Engineer: A glutamate sits on a strand of our target, an SRPBCC domain-containing protein from Micromonosporaceae, within a site rich in arginines. The binder is a nanobody, numbered sequentially rather than by an antibody scheme.

Target: MREISAVVQIAAPPARVWQTLTDFASFPAWNPFIRRAEGPLVVGGRLRITLRLGRVPVPLRPRVTAVVEPRQLRWLARLAVPGLFDVDRRFALEPAGPDGCRFHQAETAHGLLAPVLMPLLRRPIRRGYLQLNTALRNRVEQTG

Starting binder: EVQLVESGGGLVQAGGSLRLSCVASGITISNSLMAWYRQPPGNERDWVATIFDESTAYADSVKGRFTVSRDNAKNTLYLQMNSLEPEDTATYYCWDHFGKIWGQGTLVTVSS

Predicted complex (target, then binder):
């Protein structure tokens, strides 16, 4: 099983971080990793997202598996068929004092191709996580 | 029915060690963000440590002395507390952040 994770401390409460994280229409303006996101943010909903891995746009159609405002967002993306390459992407927002939030990102890859693809994708995906973390913190802390 | 049951608290001399356990039922702890909090006598609950997937985080006051971990097969969260100080005296609580469930607490008393 392959996991990638990152965490950042944001000087804003989870509810404000959540509002920015789920304002999909704003992503092209600030989100360097998830360049586009559309679709219903409800359990079972199908999203259309575009990641940027290095210089490469990667379109995905994940299915939302959990939405618990303002603390949890989870989705599952599948390449082609189930079991080939499946990525379980998880976001968690944890209070860090009354005016702070620890924002967690994690993903786990499964399937026949995971042992081959994840070593190749780990660095650009983790870089994207860190870029997203910084951009989210800057946007939330500046716009209030 | 969701329950979190802490154990392992007790009286220990300064410099000593304790390991706290939190056994969960009704949830799978590996699917959640789990945390330890503590409530010193006469004070509010303070965050101690968090575990989410492979990531851990610690309050500055316990960094280097405490380690959070879990055993998914036993559905149990652990807090290994080393180099205990009298200011670590508190009731320690297990917290399921996604479910918003507290355990009942286990008392740790650190004597001089």
């Amino acid at each position: 099983m392959r996991e990638i994770s990152a965490v950042v401390q944001i000087a804003a409460p989870p509810a404000r971080v959540w509002q920015t994280l789920t304002d999909f229409a704003s992503f092209p303006a600030w989100n360097p990793f998830i360049r586009r996101a559309e679709g219903p943010l409800v359990v079972g909903g199908r999203l259309r997202i575009t990641l940027r891995l290095g210089r490469v746009p990667v379109p995905l159609r994940p299915r939302v598996t959990a939405v618990v405002e303002p603390r949890q967002l989870r989705w599952l993306a599948r390449l082609a068929v189930p079991g080939l390459f499946d990525v379980d992407r998880r976001f968690a927002l944890e209070p860090a004092g009354p005016d702070g939030c620890r924002f967690h990102q994690a993903e786990t890859a499964h399937g026949l191709l995971a042992p081959v693809l994840m070593p190749l994708l780990r660095r650009p995906i983790r870089r994207g996580y860190l870029q997203l973390n910084t951009a989210l913190r800057n946007r939330v802390e500046q716009t209030g | 029915e969701v329950q979190l049951v802490e154990s392992g608290g007790g009286l220990v001399q300064a410099g000593g060690s304790l390991r706290l356990s939190c056994v969960a039922s009704g949830i799978t702890i590996s699917n959640s963000l789990m945390a330890w909090y503590r409530q010193p006598p006469g004070n509010e609950r303070d965050w101690v440590a968090t575990i989410f997937d492979e990531s851990t985080a610690y309050a500055d006051s316990v960094k280097g002395r405490f380690t959070v971990s879990r055993d998914n097969a036993k559905n149990t969260l652990y807090l290994q507390m080393n180099s205990l100080e009298p200011e670590d005296t508190a009731t320690y609580y297990c917290w399921d952040h996604f479910g918003k469930i507290w355990g009942q607490g286990t008392l740790v008393t650190v004597s001089s």

How do they meet?

Analyst: Every structure and outcome here is computed, and none is measured. That glutamate, target E94, takes hydrogen bonds from binder W47 and T50 and touches L33 in CDR1. The binder's CDR2 lies across target strand residues including E3, S5, R90 and H104, while CDR3 sits around target R71.

Engineer: Is D to F at binder position 53 beneficial, detrimental or neutral?

Analyst: Beneficial, as predicted. This CDR2 aspartate forms a salt bridge with target R90 but lies near the like charge of target E3. Phenylalanine rests against both and against target A106 and T108, while binder E54 gains bonds to target S5 and R122. Less repulsion and broader contact probably outweigh the lost bridge. This variant becomes the template, the best design so far and the basis for the next step.

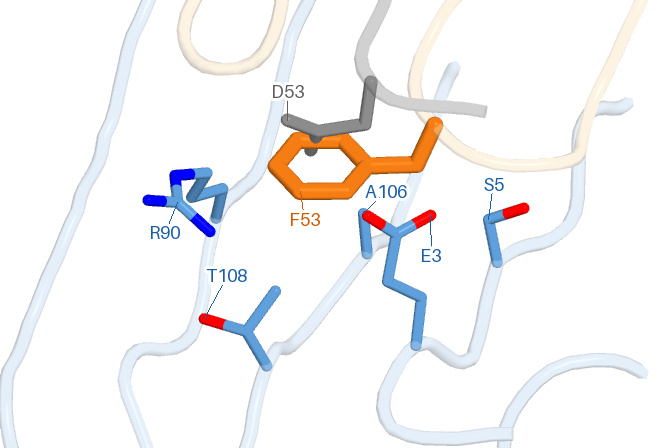
D to F at position 53, with the old side chain gray, the new one orange, and target E3, S5, R90, A106 and T108 blue. In every panel, a dashed line is a polar contact in that particular model; some don't hold up in repeat predictions, and the text doesn't count them.

Engineer: Compare the template with A to V at position 57 plus K to E at position 100. Which is predicted to bind more tightly?

Analyst: The variant, and both mutations carry forward. In CDR2, alanine only grazes target R102, whereas valine nestles against it and target V7. In CDR3, glutamate turns a like-charge encounter with target R71 into a salt bridge. Either could account for the gain.

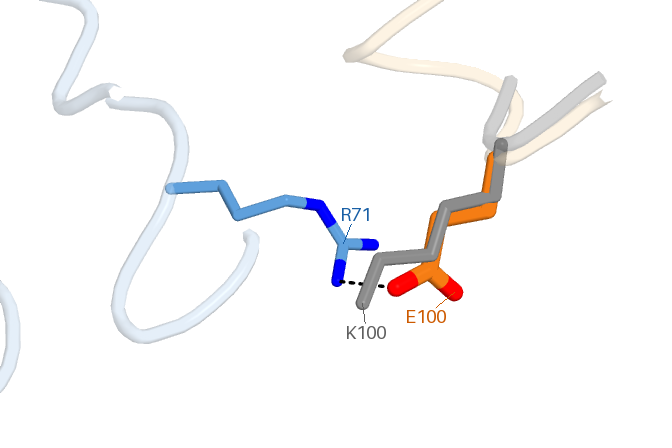
K to E at position 100, beside target R71.

Engineer: True or false: F to Q at position 52 with S to Y at position 55 would outperform the template.

Analyst: False, it is predicted to do far worse. Binder F52 covers target A92, H104 and A106, and binder S55 hydrogen-bonds to target S5. The variant cannot be placed reliably, so lost hydrophobic cover and crowding by tyrosine are only guesses.

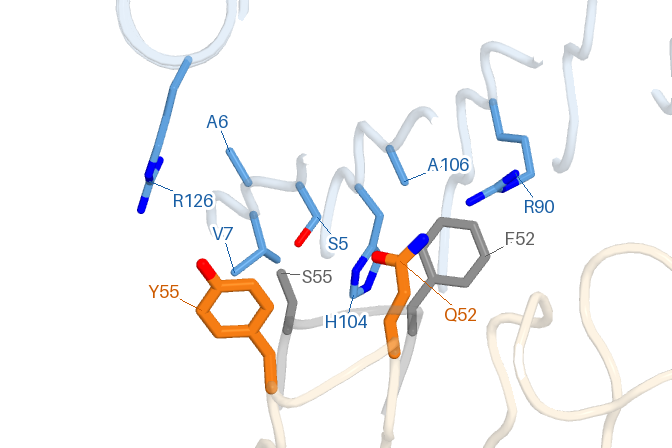
F to Q at position 52 and S to Y at position 55, near target S5, H104 and A106.

Engineer: Which label fits F to D at position 53 with E to F at position 100?

Analyst: Strongly detrimental, in the prediction. The pair removes the ring lying over target A106 and T108 and the charge that pairs with target R71. Both losses may matter, but the new contacts are uncertain.

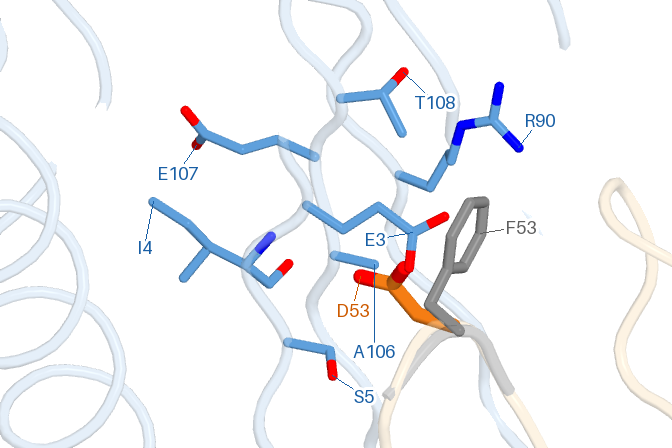
F to D at position 53, overlaid on the template's pose, with target E3, R90, A106 and T108.

Engineer: Which should bind more tightly, the template or F to R at position 53 with F to I at position 98?

Analyst: The template, by a wide predicted margin. Binder R53 pairs with target E3, but approaches positive target R90 and leaves A106. In CDR3, isoleucine makes a backbone hydrogen bond to target R71 but gives up the ring's contacts with target Q72 and A92. Binder E54 also loses its bonds to target S5 and R122.

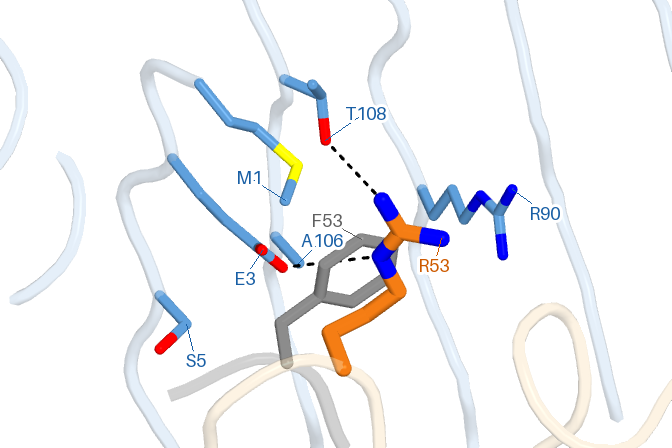
F to R at position 53, with target E3, R90, A106 and T108.

Engineer: True or false: H to F at position 97 would beat the template.

Analyst: False, the two are expected to roughly tie. This CDR3 histidine hydrogen-bonds to the backbone of target L93. Phenylalanine leans on L93 instead and gains a backbone bond to target R71. Binder F52 and F53 lose touch with target A92 and R90 respectively, so gains and losses may cancel. The template keeps H97.

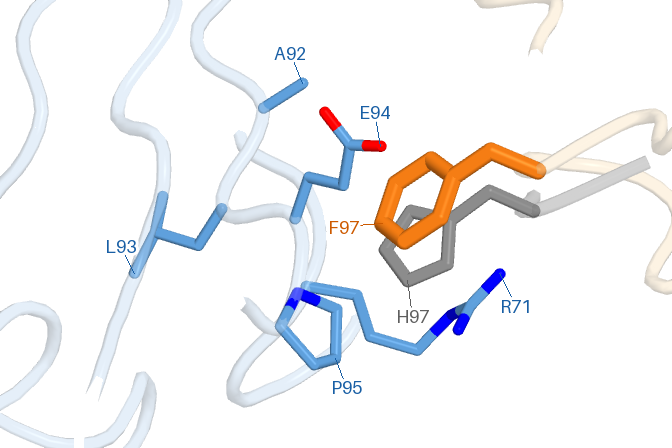
H to F at position 97, with target R71, L93 and E94.

Engineer: Choose a label for F to Y at position 53.

Analyst: Neutral, by prediction. Tyrosine keeps the ring's contacts with target E3, R90, A106 and T108 and adds a hydrogen bond to R90. That bond may only repay the cost of taking the hydroxyl out of water. The template is unchanged.

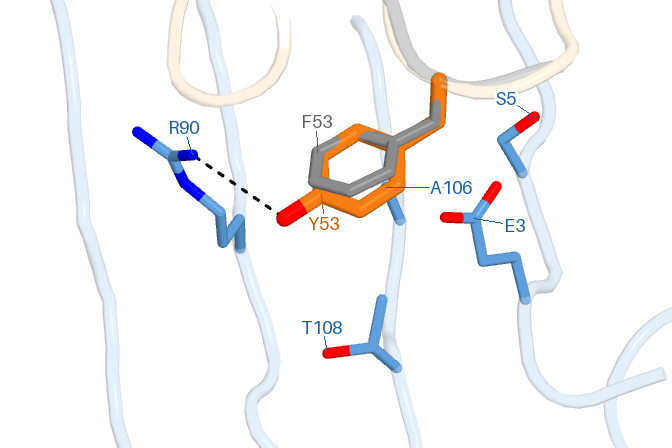
F to Y at position 53, with target E3, R90, A106 and T108.

Engineer: Compare the template with F to Y at position 53 plus F to R at position 98. Which binds better?

Analyst: The template is predicted to be far stronger. Arginine abandons target Q72 and A92 and merely brushes target R71, while binder Y53 misses target T108. Since tyrosine alone is neutral, arginine is the likely cause, plausibly because it replaces a ring with positive charge in an already positive area.

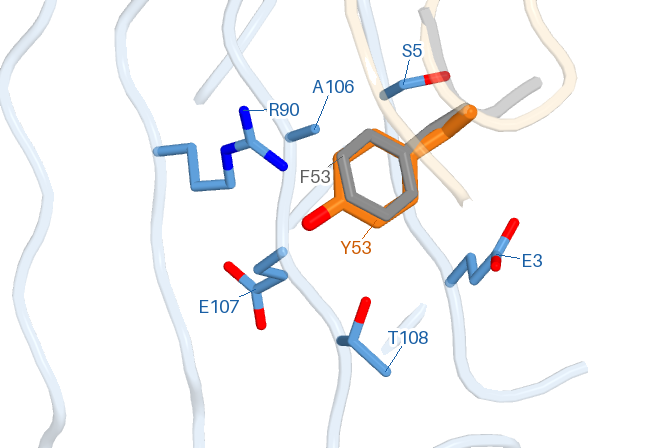
F to Y at position 53, among target E3, R90, A106 and E107.

Engineer: True or false: L to V at position 33 with A to Q at position 35 would outperform the template.

Analyst: False, its computed binding is weaker. Both are in CDR1. Glutamine hydrogen-bonds to target E94, which alanine hardly reaches. But leucine fits against target E94 and H104, while the shorter valine only skims A92 and E94. The new bond apparently cannot make up for the looser fit.

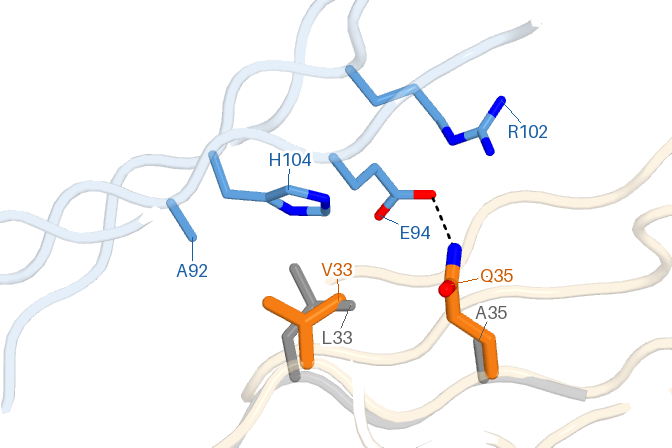
L to V at position 33 and A to Q at position 35, with target A92, E94 and H104.

Engineer: Is T to H at position 50 with E to Y at position 100 beneficial, detrimental or neutral?

Analyst: Predicted to be severely detrimental. The threonine that hydrogen-bonds to target E94 is gone, as is the salt bridge to target R71. No dependable arrangement emerges to show what the larger rings do, and neither mutation can be singled out.

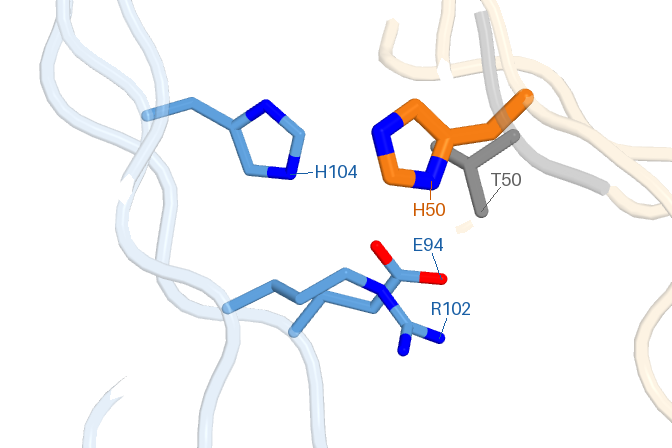
T to H at position 50, with target E94, R102 and H104.

Engineer: Which binds more tightly, F to T at position 52 with F to R at position 53, or the template?

Analyst: The predictions heavily favor the template. Its neighboring CDR2 rings cover the target's strands from A92 and H104 across to T108. Replacing both with polar side chains probably dismantles that patch, though the variant's position is unresolved.

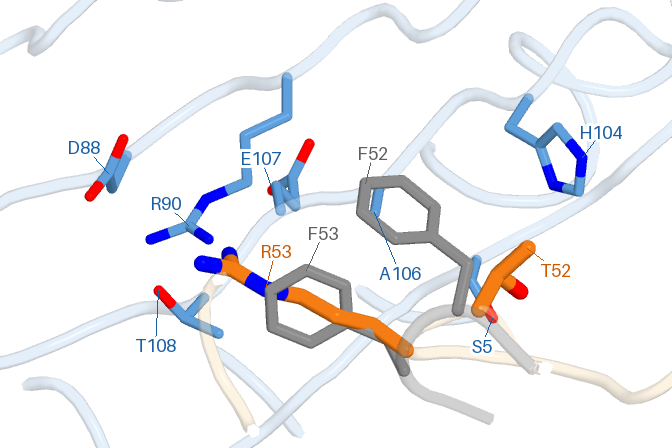
F to T at position 52 and F to R at position 53, overlaid on the template's pose, with target R90, H104, A106 and T108.

Engineer: True or false: F to L at position 52 with V to L at position 57 would do better than the template.

Analyst: False, it is expected to fall far short. Binder L57 keeps valine's partners, target V7 and R102. Binder L52 retains target H104 and A106 but loses A92, and binder F53 slips off target R90 and T108. New backbone bonds appear, yet the loop may need a flat ring at 52 to sit well. The mutation at 57 could also contribute.

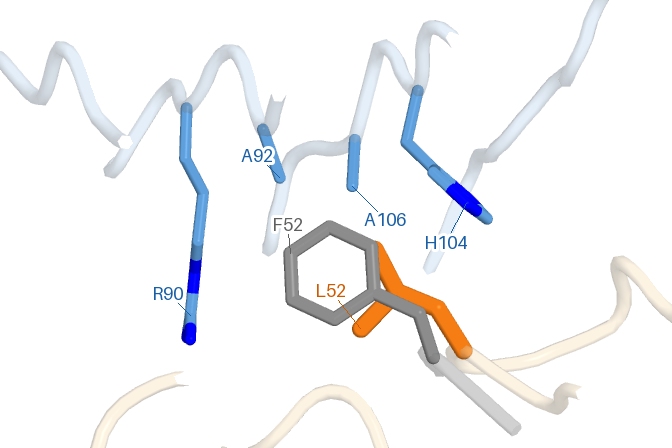
F to L at position 52, with target R90, A92, H104 and A106.

Engineer: What label suits F to Y at position 53 together with H to F at position 97?

Analyst: Beneficial in the prediction, so both enter the template. Binder F97 trades histidine's hydrogen bond for a backbone bond to target R71 and spreads over target A92 through P95. Binder Y53 keeps target E3, A106 and T108 but leaves R90, which binder N31 and F98 now engage. Each mutation alone is neutral, so the gain seems to need both, for reasons the contacts do not settle.

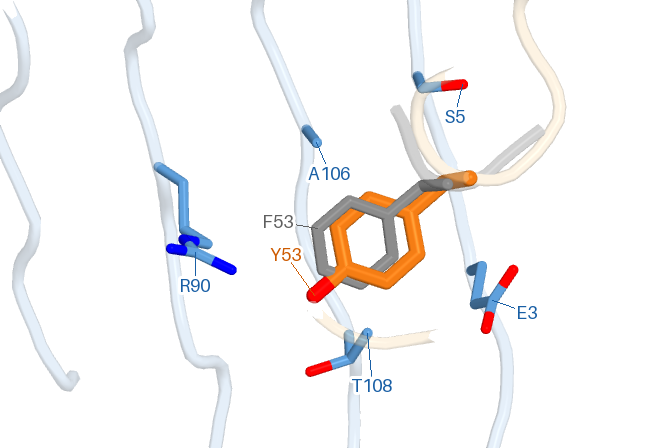
F to Y at position 53, near target E3, S5, R90, A106 and T108.

Engineer: Compare this template with F to T at position 97 plus F to Q at position 98. Which holds the target more tightly?

Analyst: The template does, as modelled. Threonine touches only target E94, and glutamine exchanges contacts with target Q72, R90 and A92 for a backbone bond to R71. Binder Y53 regains target R90, but that seems too little to replace the surface the CDR3 rings cover.

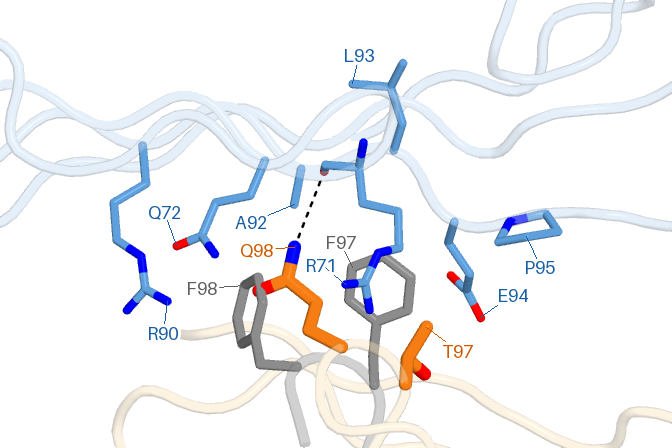
F to T at position 97 and F to Q at position 98, with target R71, Q72, R90, A92 and E94.

Engineer: True or false: L to F at position 33 with F to M at position 98 would outperform the template.

Analyst: False, predicted binding is much poorer. A ring may crowd the space leucine fills beside target E94 and H104, and flexible methionine may cover target Q72, R90 and A92 less well. There is no trustworthy structure to check either idea.

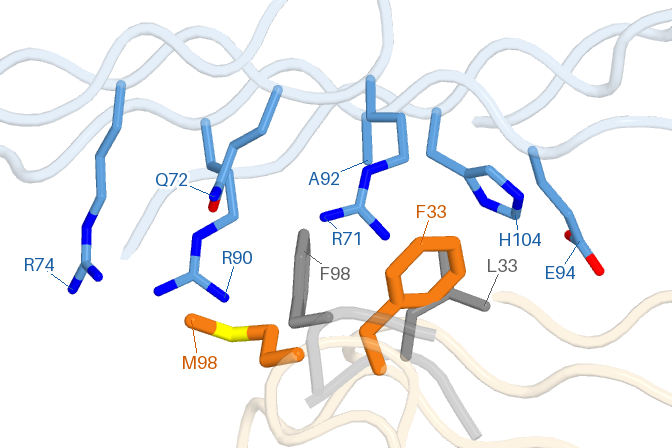
L to F at position 33 and F to M at position 98, with target Q72, R90, A92, E94 and H104.

Engineer: Choose a label for T to I at position 50 with F to L at position 98.

Analyst: Detrimental, with a large computed loss. Isoleucine lacks the hydroxyl that bonds to target E94, and leucine lacks the flat face presented to target Q72 and R90. Either might be responsible, and how this variant would sit is unclear.

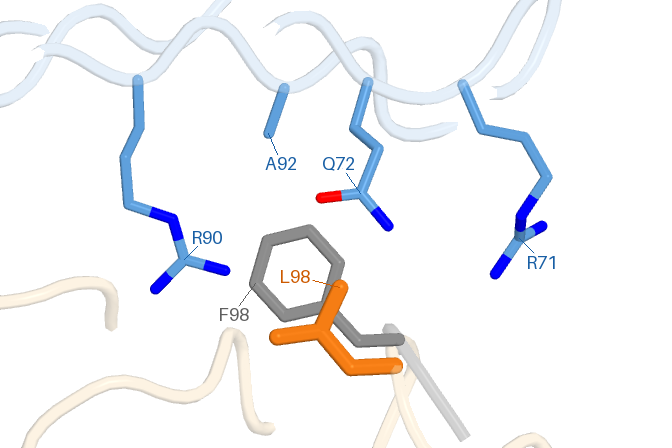
F to L at position 98, overlaid on the template's pose, with target R71, Q72, R90 and A92.

Engineer: Which design is best overall?

Analyst: The one carrying Y53, V57, F97 and E100. It is predicted to bind far better than the start, with a confidently modelled interface.

Final binder: EVQLVESGGGLVQAGGSLRLSCVASGITISNSLMAWYRQPPGNERDWVATIFYESTVYADSVKGRFTVSRDNAKNTLYLQMNSLEPEDTATYYCWDFFGEIWGQGTLVTVSS

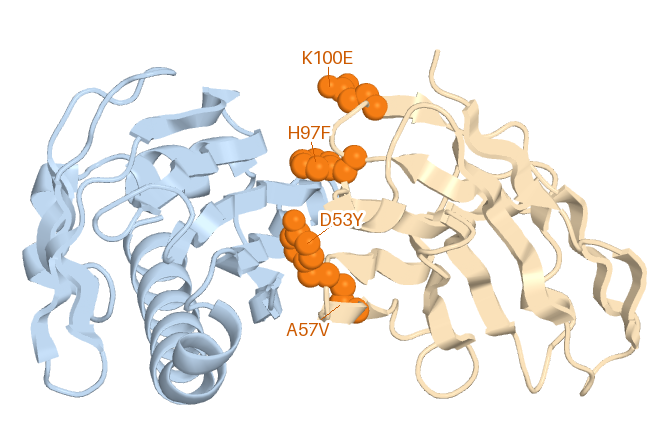
The whole final complex, with the target pale blue, the binder pale orange, and side chains that differ from the start as orange spheres.

Engineer: So what does this target want from a binder?

Analyst: The predictions favor aromatic pairs over its strands: binder F52 with F or Y at 53, and F97 with F98, where F97 pays off alongside Y53. Around them, the favored binder has L33 and the T50 hydroxyl at target E94, E54 and S55 bonding along the strand at target S5, valine at 57 against target R102, and an acid at 100 facing target R71.

They disfavor charge at 53, between target E3 and R90. Every variant that gives up the ring at 52 or 98, or replaces L33, T50 or E100, also fares worse, although those mutations all come in pairs, so their individual costs remain inferred.